The target is the flagellar protein FliJ from Phyllobacterium, or possibly one domain of it.

Target sequence: MRLRKLRLQIAVNALTVQQTLVSNAEAQKQKTYNDMLHLAAELNARDEENRRNLTGNTVSQATLERYRQDILAIDQQLAESADSHAQAREHLEQMRSDLTKKSADYLAKKKSLEQLETAFQEENNAAALLQAEIEDEDRDEFHSPTLNAGRA

The starting design is a helical minibinder of 89 residues: MSERERLRRELQEISMEARAALPELVRLAESSEGEEAEALARAIEEMIRYRDEVSRLRAEGAPSEAVARLIRRFAEELEEVEALIRRLR

Here is the predicted structure of the unmutated complex.
């Protein structure tokens, strides 16, 4: 009984910790998603501004090279943000998979304890029935007809 | 026109198409939830990944075969992204 209760408590604690890990992973996935969207919107705004500045204007080769370098830098930041979001998504998947495993372990330990508790109750009921039968036999033996006849 | 020059032009055109698709994806993502938001997030990641790969191949002077493979893969993905945009518009 004590060992199975301890195993169940360990499983409950592990499940609770894992639920927190899932919640943290969900927050991180959302944060990296928002970061990715904000960088993509910044790129779109920069592209629009560059397009306006180039249209109808004479621009130097130095200006064109600067625009090219600006876009490459933003592209690198955007690629890094996409990688971070993909990693956060993959991490969340792993944490949810681990949660499923720990939930199953908890349920198995709970069932094992319930089965032991049921078996213990059945043993106690059987012992009580046997004791009552012993007490009835002792009473019947004590009140036999030969006992009454010795009185008279 | 040489094969290398043609592939360079196609790569630039596809890069510009991905750039044009990104604003629409972002706009839709800002107003979407659940399964739609997940699909849009994946489409945004794919467009970003292809932009990055294009930039690297151009900077490194990659072989024509690698460029051609990227162009074919990206064209297929772009069609799927554009279909997603039409469905969610």
């Amino acid at each position: 009984m004590r060992l199975r209760k301890l195993r169940l408590q360990i499983a409950v604690n592990a499940l609770t910790v894992q639920q927190t890990l899932v919640s943290n992973a969900e927050a991180q996935k959302q944060k990296t998603y928002n970061d990715m969207l904000h960088l993509a919107a910044e790129l779109n705004a920069r592209d629009e501004e560059n397009r306006r500045n180039l249209t109808g204007n004479t621009v130097s080769q130095a200006t064109l090279e600067r625009y090219r370098q600006d876009i490459l830098a933003i592209d690198q930041q955007l690629a890094e943000s996409a990688d971070s979001h993909a990693q956060a998504r993959e991490h969340l998947e792993q944490m949810r998979s681990d949660l499923t495993k720990k939930s199953a372990d908890y349920l198995a330990k709970k069932k094992s304890l319930e089965q032991l508790e049921t078996a213990f109750q059945e043993e106690n009921n059987a012992a009580a029935l046997l004791q009552a039968e012993i007490e009835d036999e002792d009473r019947d033996e004590f009140h036999s007809p030969t006992l009454n006849a010795g009185r008279a | 026109m040489s094969e290398r020059e043609r592939l360079r032009r196609e790569l630039q055109e596809i890069s510009m198409e991905a750039r044009a698709a990104l604003p629409e994806l972002v706009r839709l993502a800002e107003s979407s939830e659940g399964e739609e938001a997940e699909a849009l997030a994946r489409a945004i990641e794919e467009m970003i990944r292809y932009r990055d790969e294009v930039s690297r191949l151009r900077a490194e002077g990659a072989p024509s075969e690698a460029v051609a493979r990227l162009i074919r893969r990206f064209a297929e993905e772009l069609e799927e992204v554009e279909a997603l945009i039409r469905r969610l518009r």

The site is a helical surface, where the target's Y33, M36, L37, L78 and A82 form a largely nonpolar strip bordered by charged residues such as K29, D47, D75 and R89. The binder meets it with its first two helices. All structures and outcomes here come from computer prediction, and none is measured in an experiment. Each round mutates the parent sequence, the best design so far, and is compared with it.

Round 1 makes Q12→E/R19→L, and predicted affinity is far lower. Both positions lie in the binder's first helix, where Q12 has no consistent partner and R19 forms a salt bridge with the target's D47. The variant cannot be placed reliably on the target, and the two mutations' effects cannot be separated.

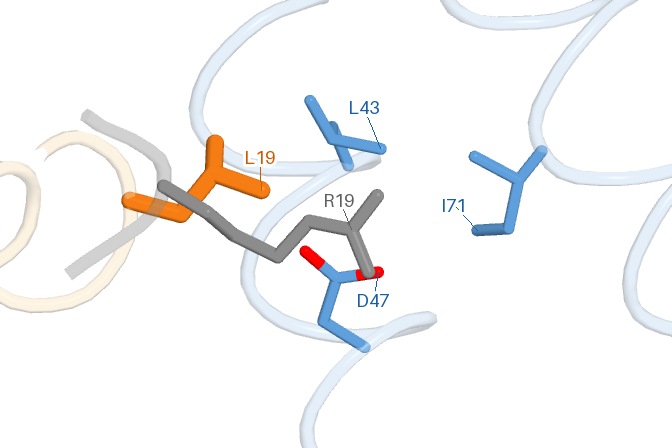
R19→L laid onto the parent's pose near the target's L43, D47 and I71, with the old side chain gray, the new one orange and target residues blue. Dashes in these pictures mark polar contacts in a single prediction; the text follows the consensus of the predictions, so the two can differ.

In round 2, P23→Y/A29→P ranks much worse. In the parent, P23 rests against the target's N44 and A29 against its L37. Tyrosine adds bulk and a new proline can distort a helix, so either might account for the lack of a dependable binding mode.

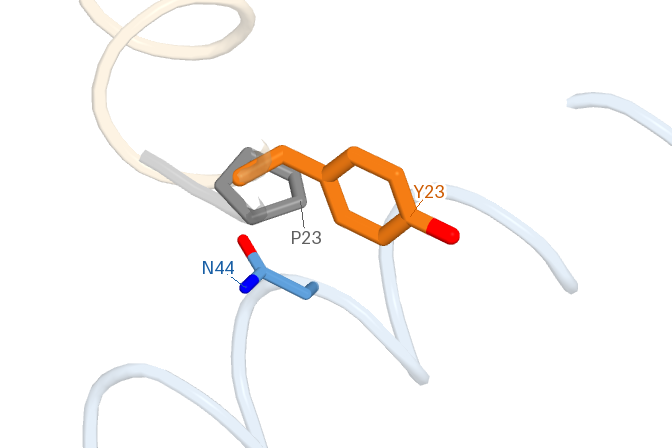
P23→Y on the parent's pose, beside the target's N44.

Round 3 tests A29→F alone, which is expected to hurt greatly. No credible complex emerges. Alanine's methyl group touches the target's L37, and the likely explanation is that this spot has too little room for a larger side chain.

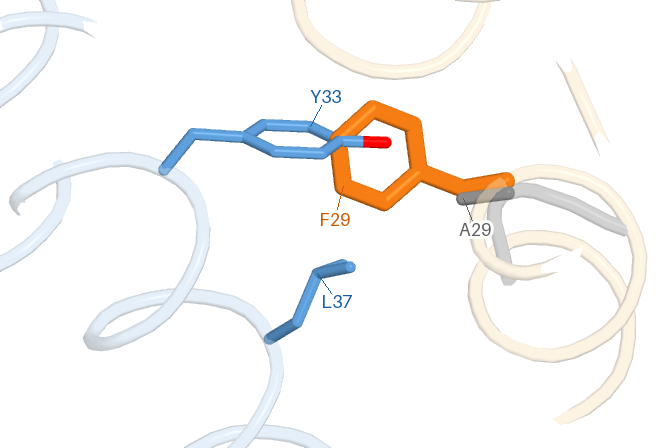
A29→F on the parent's pose, with the target's Y33 and L37.

With R19→F/P23→R in round 4, predicted affinity is much lower. Large side chains replace both the partner of the target's D47 and the compact ring against its N44. The placement becomes too uncertain to show which is responsible.

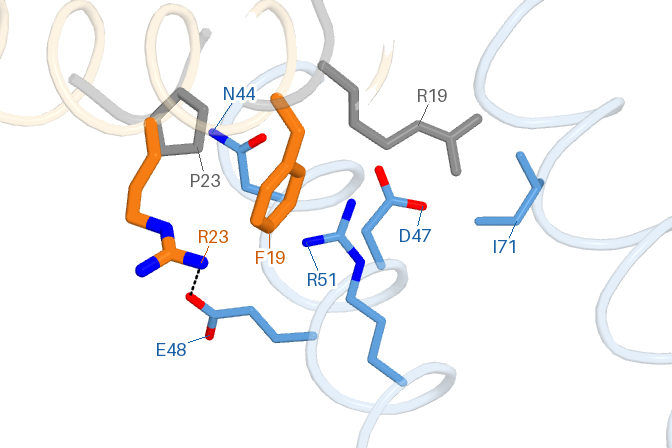
R19→F/P23→R near the target's N44, D47 and E48.

Round 5, R19→L/I48→K, ranks far worse and yields no trustworthy arrangement. I48, in the binder's second helix, nestles among the target's M36, L78 and A82. Burying a charged lysine there is plausibly costly, although it is not tested alone.

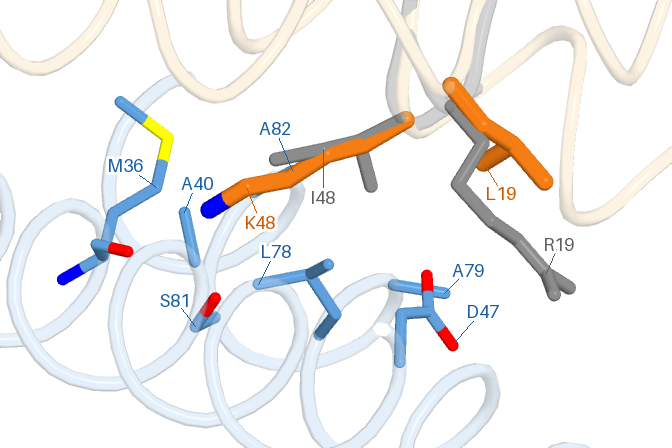
R19→L/I48→K on the parent's pose, near the target's M36, D47, L78 and A82.

Round 6 introduces E38→D, which is expected to help. The shorter acid, in the second helix, keeps the salt bridge to the target's K29. Elsewhere, binder R19 gains contact with the target's L43, and R49 replaces R42 as the binder's positive charge close to the target's R89. Aspartate may let the helices settle more favorably, but the contacts give no clear cause. This variant becomes the parent sequence.

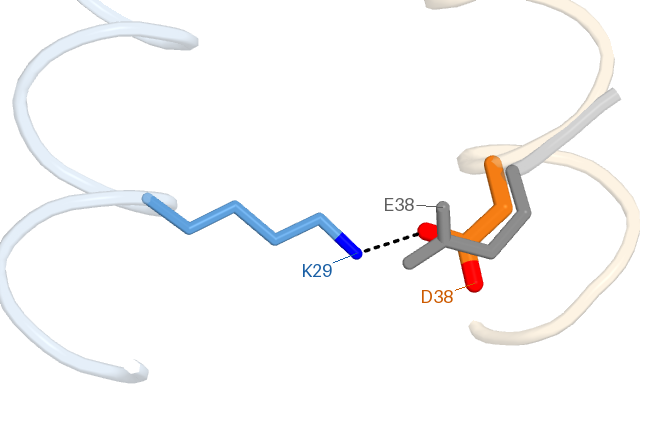
E38→D beside the target's K29.

In round 7, V26→N/E45→L gives far lower predicted affinity, with no reliable docking. Binder V26 lies against the target's L37, A40 and A41, a greasy patch poorly suited to asparagine. Binder E45 hydrogen-bonds to the backbone of the target's A86 and pairs with its R89, neither of which a leucine side chain can do. Either mismatch could be responsible.

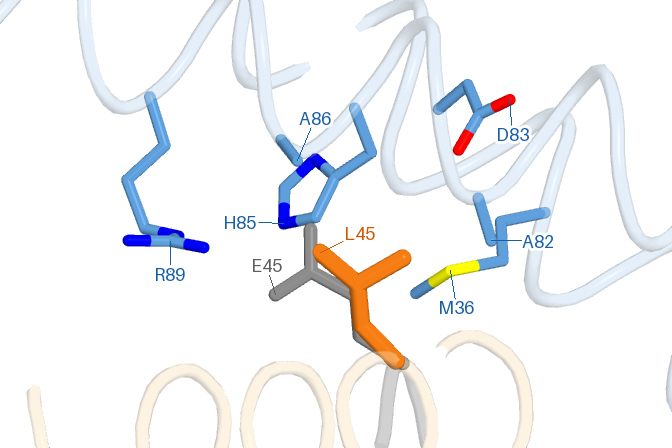
E45→L on the parent's pose, near the target's H85, A86 and R89.

Round 8 makes P23→N/A41→G and ranks better. N23 keeps proline's contact with the target's N44 and adds a hydrogen bond through its amide. Binder A41 leans on the target's Y33, whereas G41 only grazes Y33, M36 and H85. Binder E45 also gains contact with the target's A82. The hydrogen bond or a closer fit may explain the gain, but neither mutation can be credited alone. Both join the parent sequence.

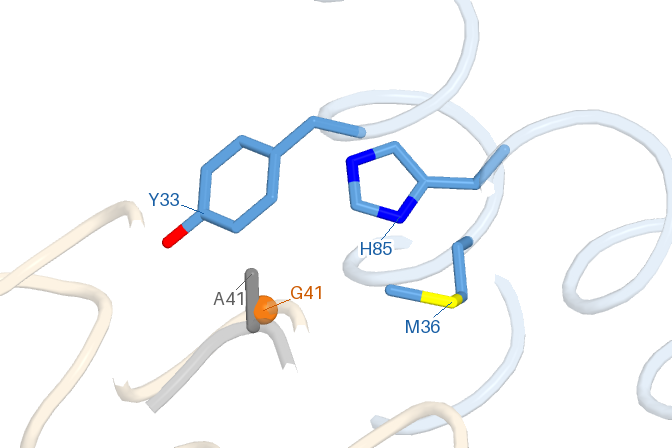
A41→G facing the target's Y33, M36 and H85.

E45→Q/S55→W, in round 9, is expected to hurt severely and leaves the binder's position unresolved. In the parent, E45 touches the target's M36 and A82, hydrogen-bonds to H85 and the A86 backbone, and pairs with R89. Glutamine keeps the shape but loses the charge, which may matter here. However, tryptophan also adds bulk where binder S55 just brushes the target's L72.

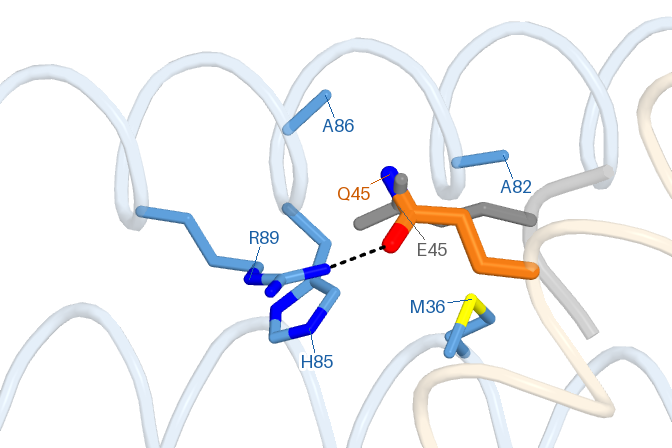
E45→Q among the target's M36, A82, H85, A86 and R89.

Round 10 tries R49→H, and predicted affinity is essentially unchanged. Histidine removes a positive charge near the target's R89 and hydrogen-bonds to its D83, while binder E45 loses contact with the target's A82. These effects may offset each other. The parent sequence keeps R49.

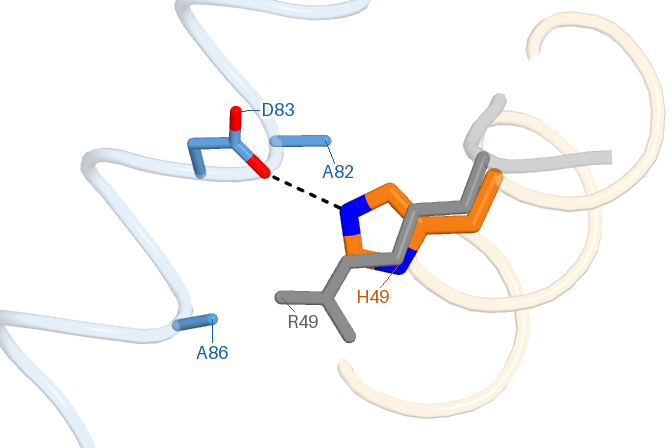
R49→H near the target's A82, D83 and A86.

Round 11, E45→K/I48→K, ranks much worse. The binder adopts a different pose in which neither lysine holds a lasting contact with the target. In the original pose, one would face the like charge of the target's R89 and the other its nonpolar M36 and L78, which probably disfavors that arrangement.

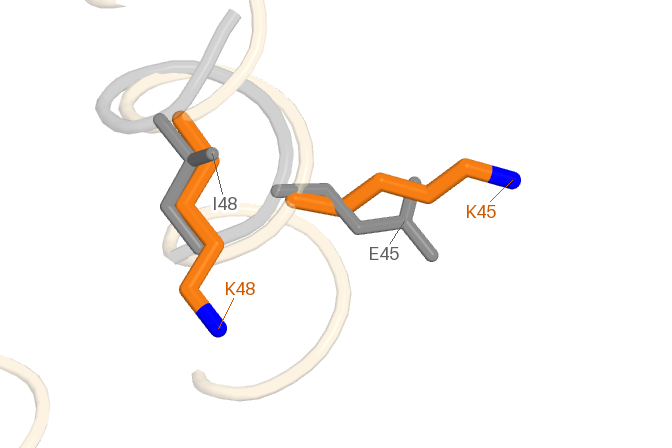
E45→K/I48→K with the old binder laid onto the new pose, where no target residue is close enough to draw.

For A29→V/I48→W in round 12, predicted affinity is far lower and no convincing complex forms. Both mutations enlarge nonpolar side chains, one against the target's L37 and the other among its M36, L78 and A82. Hydrophobic character is evidently not enough, and crowding is a reasonable suspect.

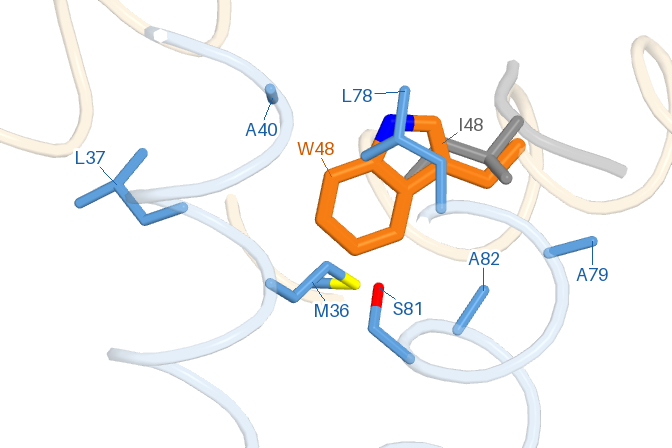
I48→W on the parent's pose, near the target's M36, L78 and A82.

In round 13, R42→F/E45→R is expected to hurt badly. Binder R42 lies against the target's R89, and E45 forms a salt bridge with it. Reversing the charge at 45 would turn attraction into repulsion, but without a dependable structure the phenylalanine's part remains unknown.

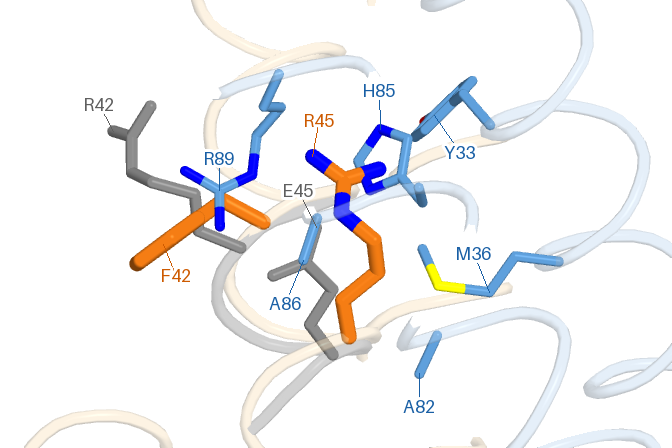
R42→F/E45→R on the parent's pose, near the target's Y33, H85 and R89.

Round 14 combines R19→L/R42→I, and predicted affinity is higher. L19 gives up the salt bridge but still touches the target's D47 and also meets its L43. I42 keeps contact with the target's R89 without bringing a like charge. Binder R51 gains contact with the target's L43, while binder V26 loses the target's A40. R19→L also appears in rounds 1 and 5, so those losses probably reflect its companion mutations or the earlier parent. The credit here belongs to the pair, which is carried forward.

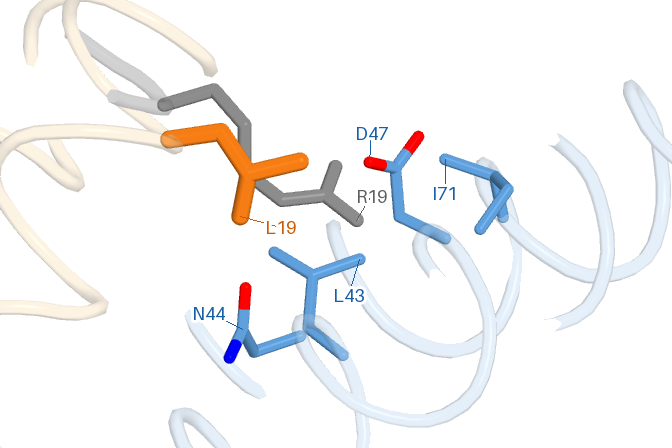
R19→L near the target's L43, N44, D47 and I71.

Round 15, A37→I/I44→V, ranks far worse, with no well-defined placement. In the second helix, A37 only skims the target's Y33, while I44 sits against its M36. Isoleucine may crowd the first spot, or valine may fall short at the second.

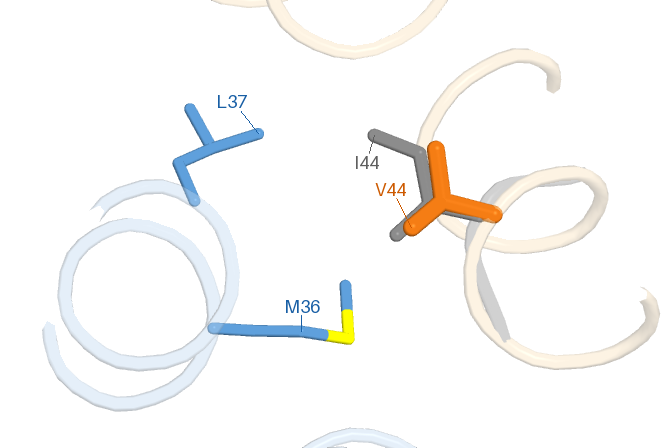
I44→V on the parent's pose, beside the target's M36 and L37.

A29→Y/I48→W, in round 16, is expected to hurt greatly and gives no credible binding mode. Large rings replace the alanine against the target's L37 and the isoleucine that now touches its M36, L78, A79 and A82. The result again suggests limited space, though it does not isolate either position.

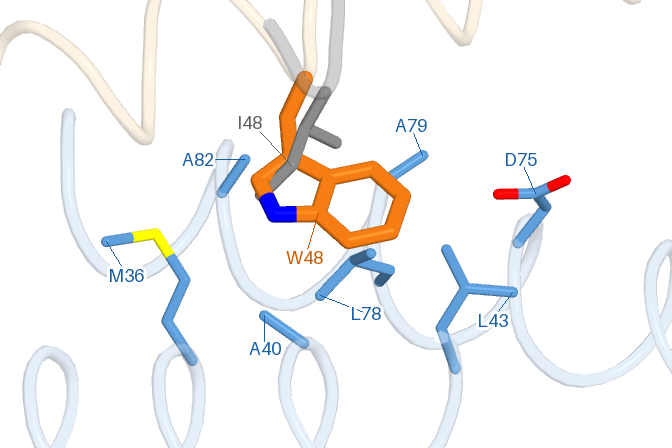
I48→W on the parent's pose, near the target's M36, L78, A79 and A82.

Round 17 makes L19→I, which ranks worse. Isoleucine still touches the target's D47 but loses its L43. The two side chains are isomers, so shape is the likely cause: leucine branches farther from the backbone and may reach L43 more easily. L19 stays.

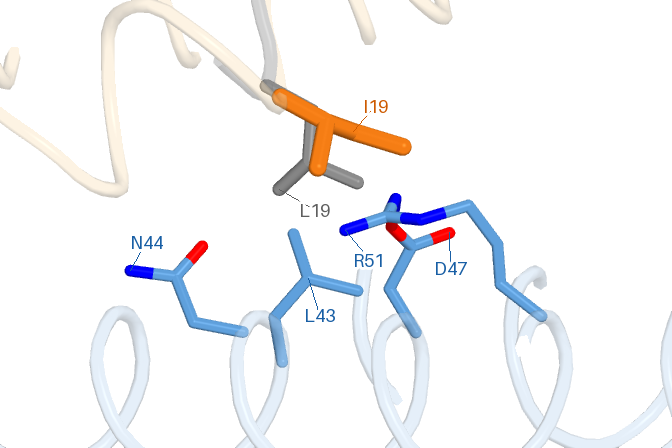
L19→I near the target's L43, N44 and D47.

The best design is therefore that of round 14, carrying R19→L/P23→N/E38→D/A41→G/R42→I. It ranks far better than the start, and its interface is predicted with confidence.

Final sequence: MSERERLRRELQEISMEALAALNELVRLAESSEGEEADALGIAIEEMIRYRDEVSRLRAEGAPSEAVARLIRRFAEELEEVEALIRRLR

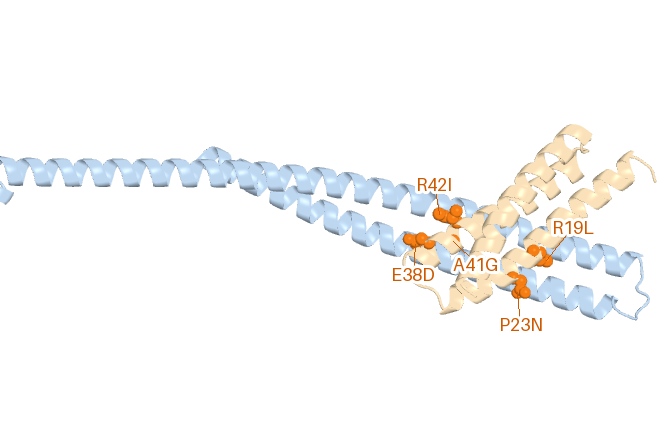
The final complex, with the target pale blue, the binder pale orange and the side chains that differ from the start as orange spheres.

For this target, the predictions favor a closely fitted nonpolar center: binder I44 and I48 against the target's M36, with I48 also reaching L78, A79 and A82, and a small A29 against the target's L37. Beside it, they favor an acidic E45 engaging the target's H85, A86 and R89. Every variant altering 44, 45 or 48 ranks far worse, although each also carries a second mutation.

Around this center, the preferred design places aspartate at binder position 38 for the target's K29, and keeps binder R51 paired with the target's D75 and binder D52 against its A79. Leucine is favored over isoleucine at 19, facing the target's L43, and is supported together with an uncharged I42 beside the target's R89. A hydrogen-bonding N23 opposite the target's N44 is likewise supported as a pair with G41, while position 49 accepts arginine or histidine. The predictions argue against bulk at 29 and, less directly, against lysine or tryptophan at 48 and any loss or reversal of the charge at 45.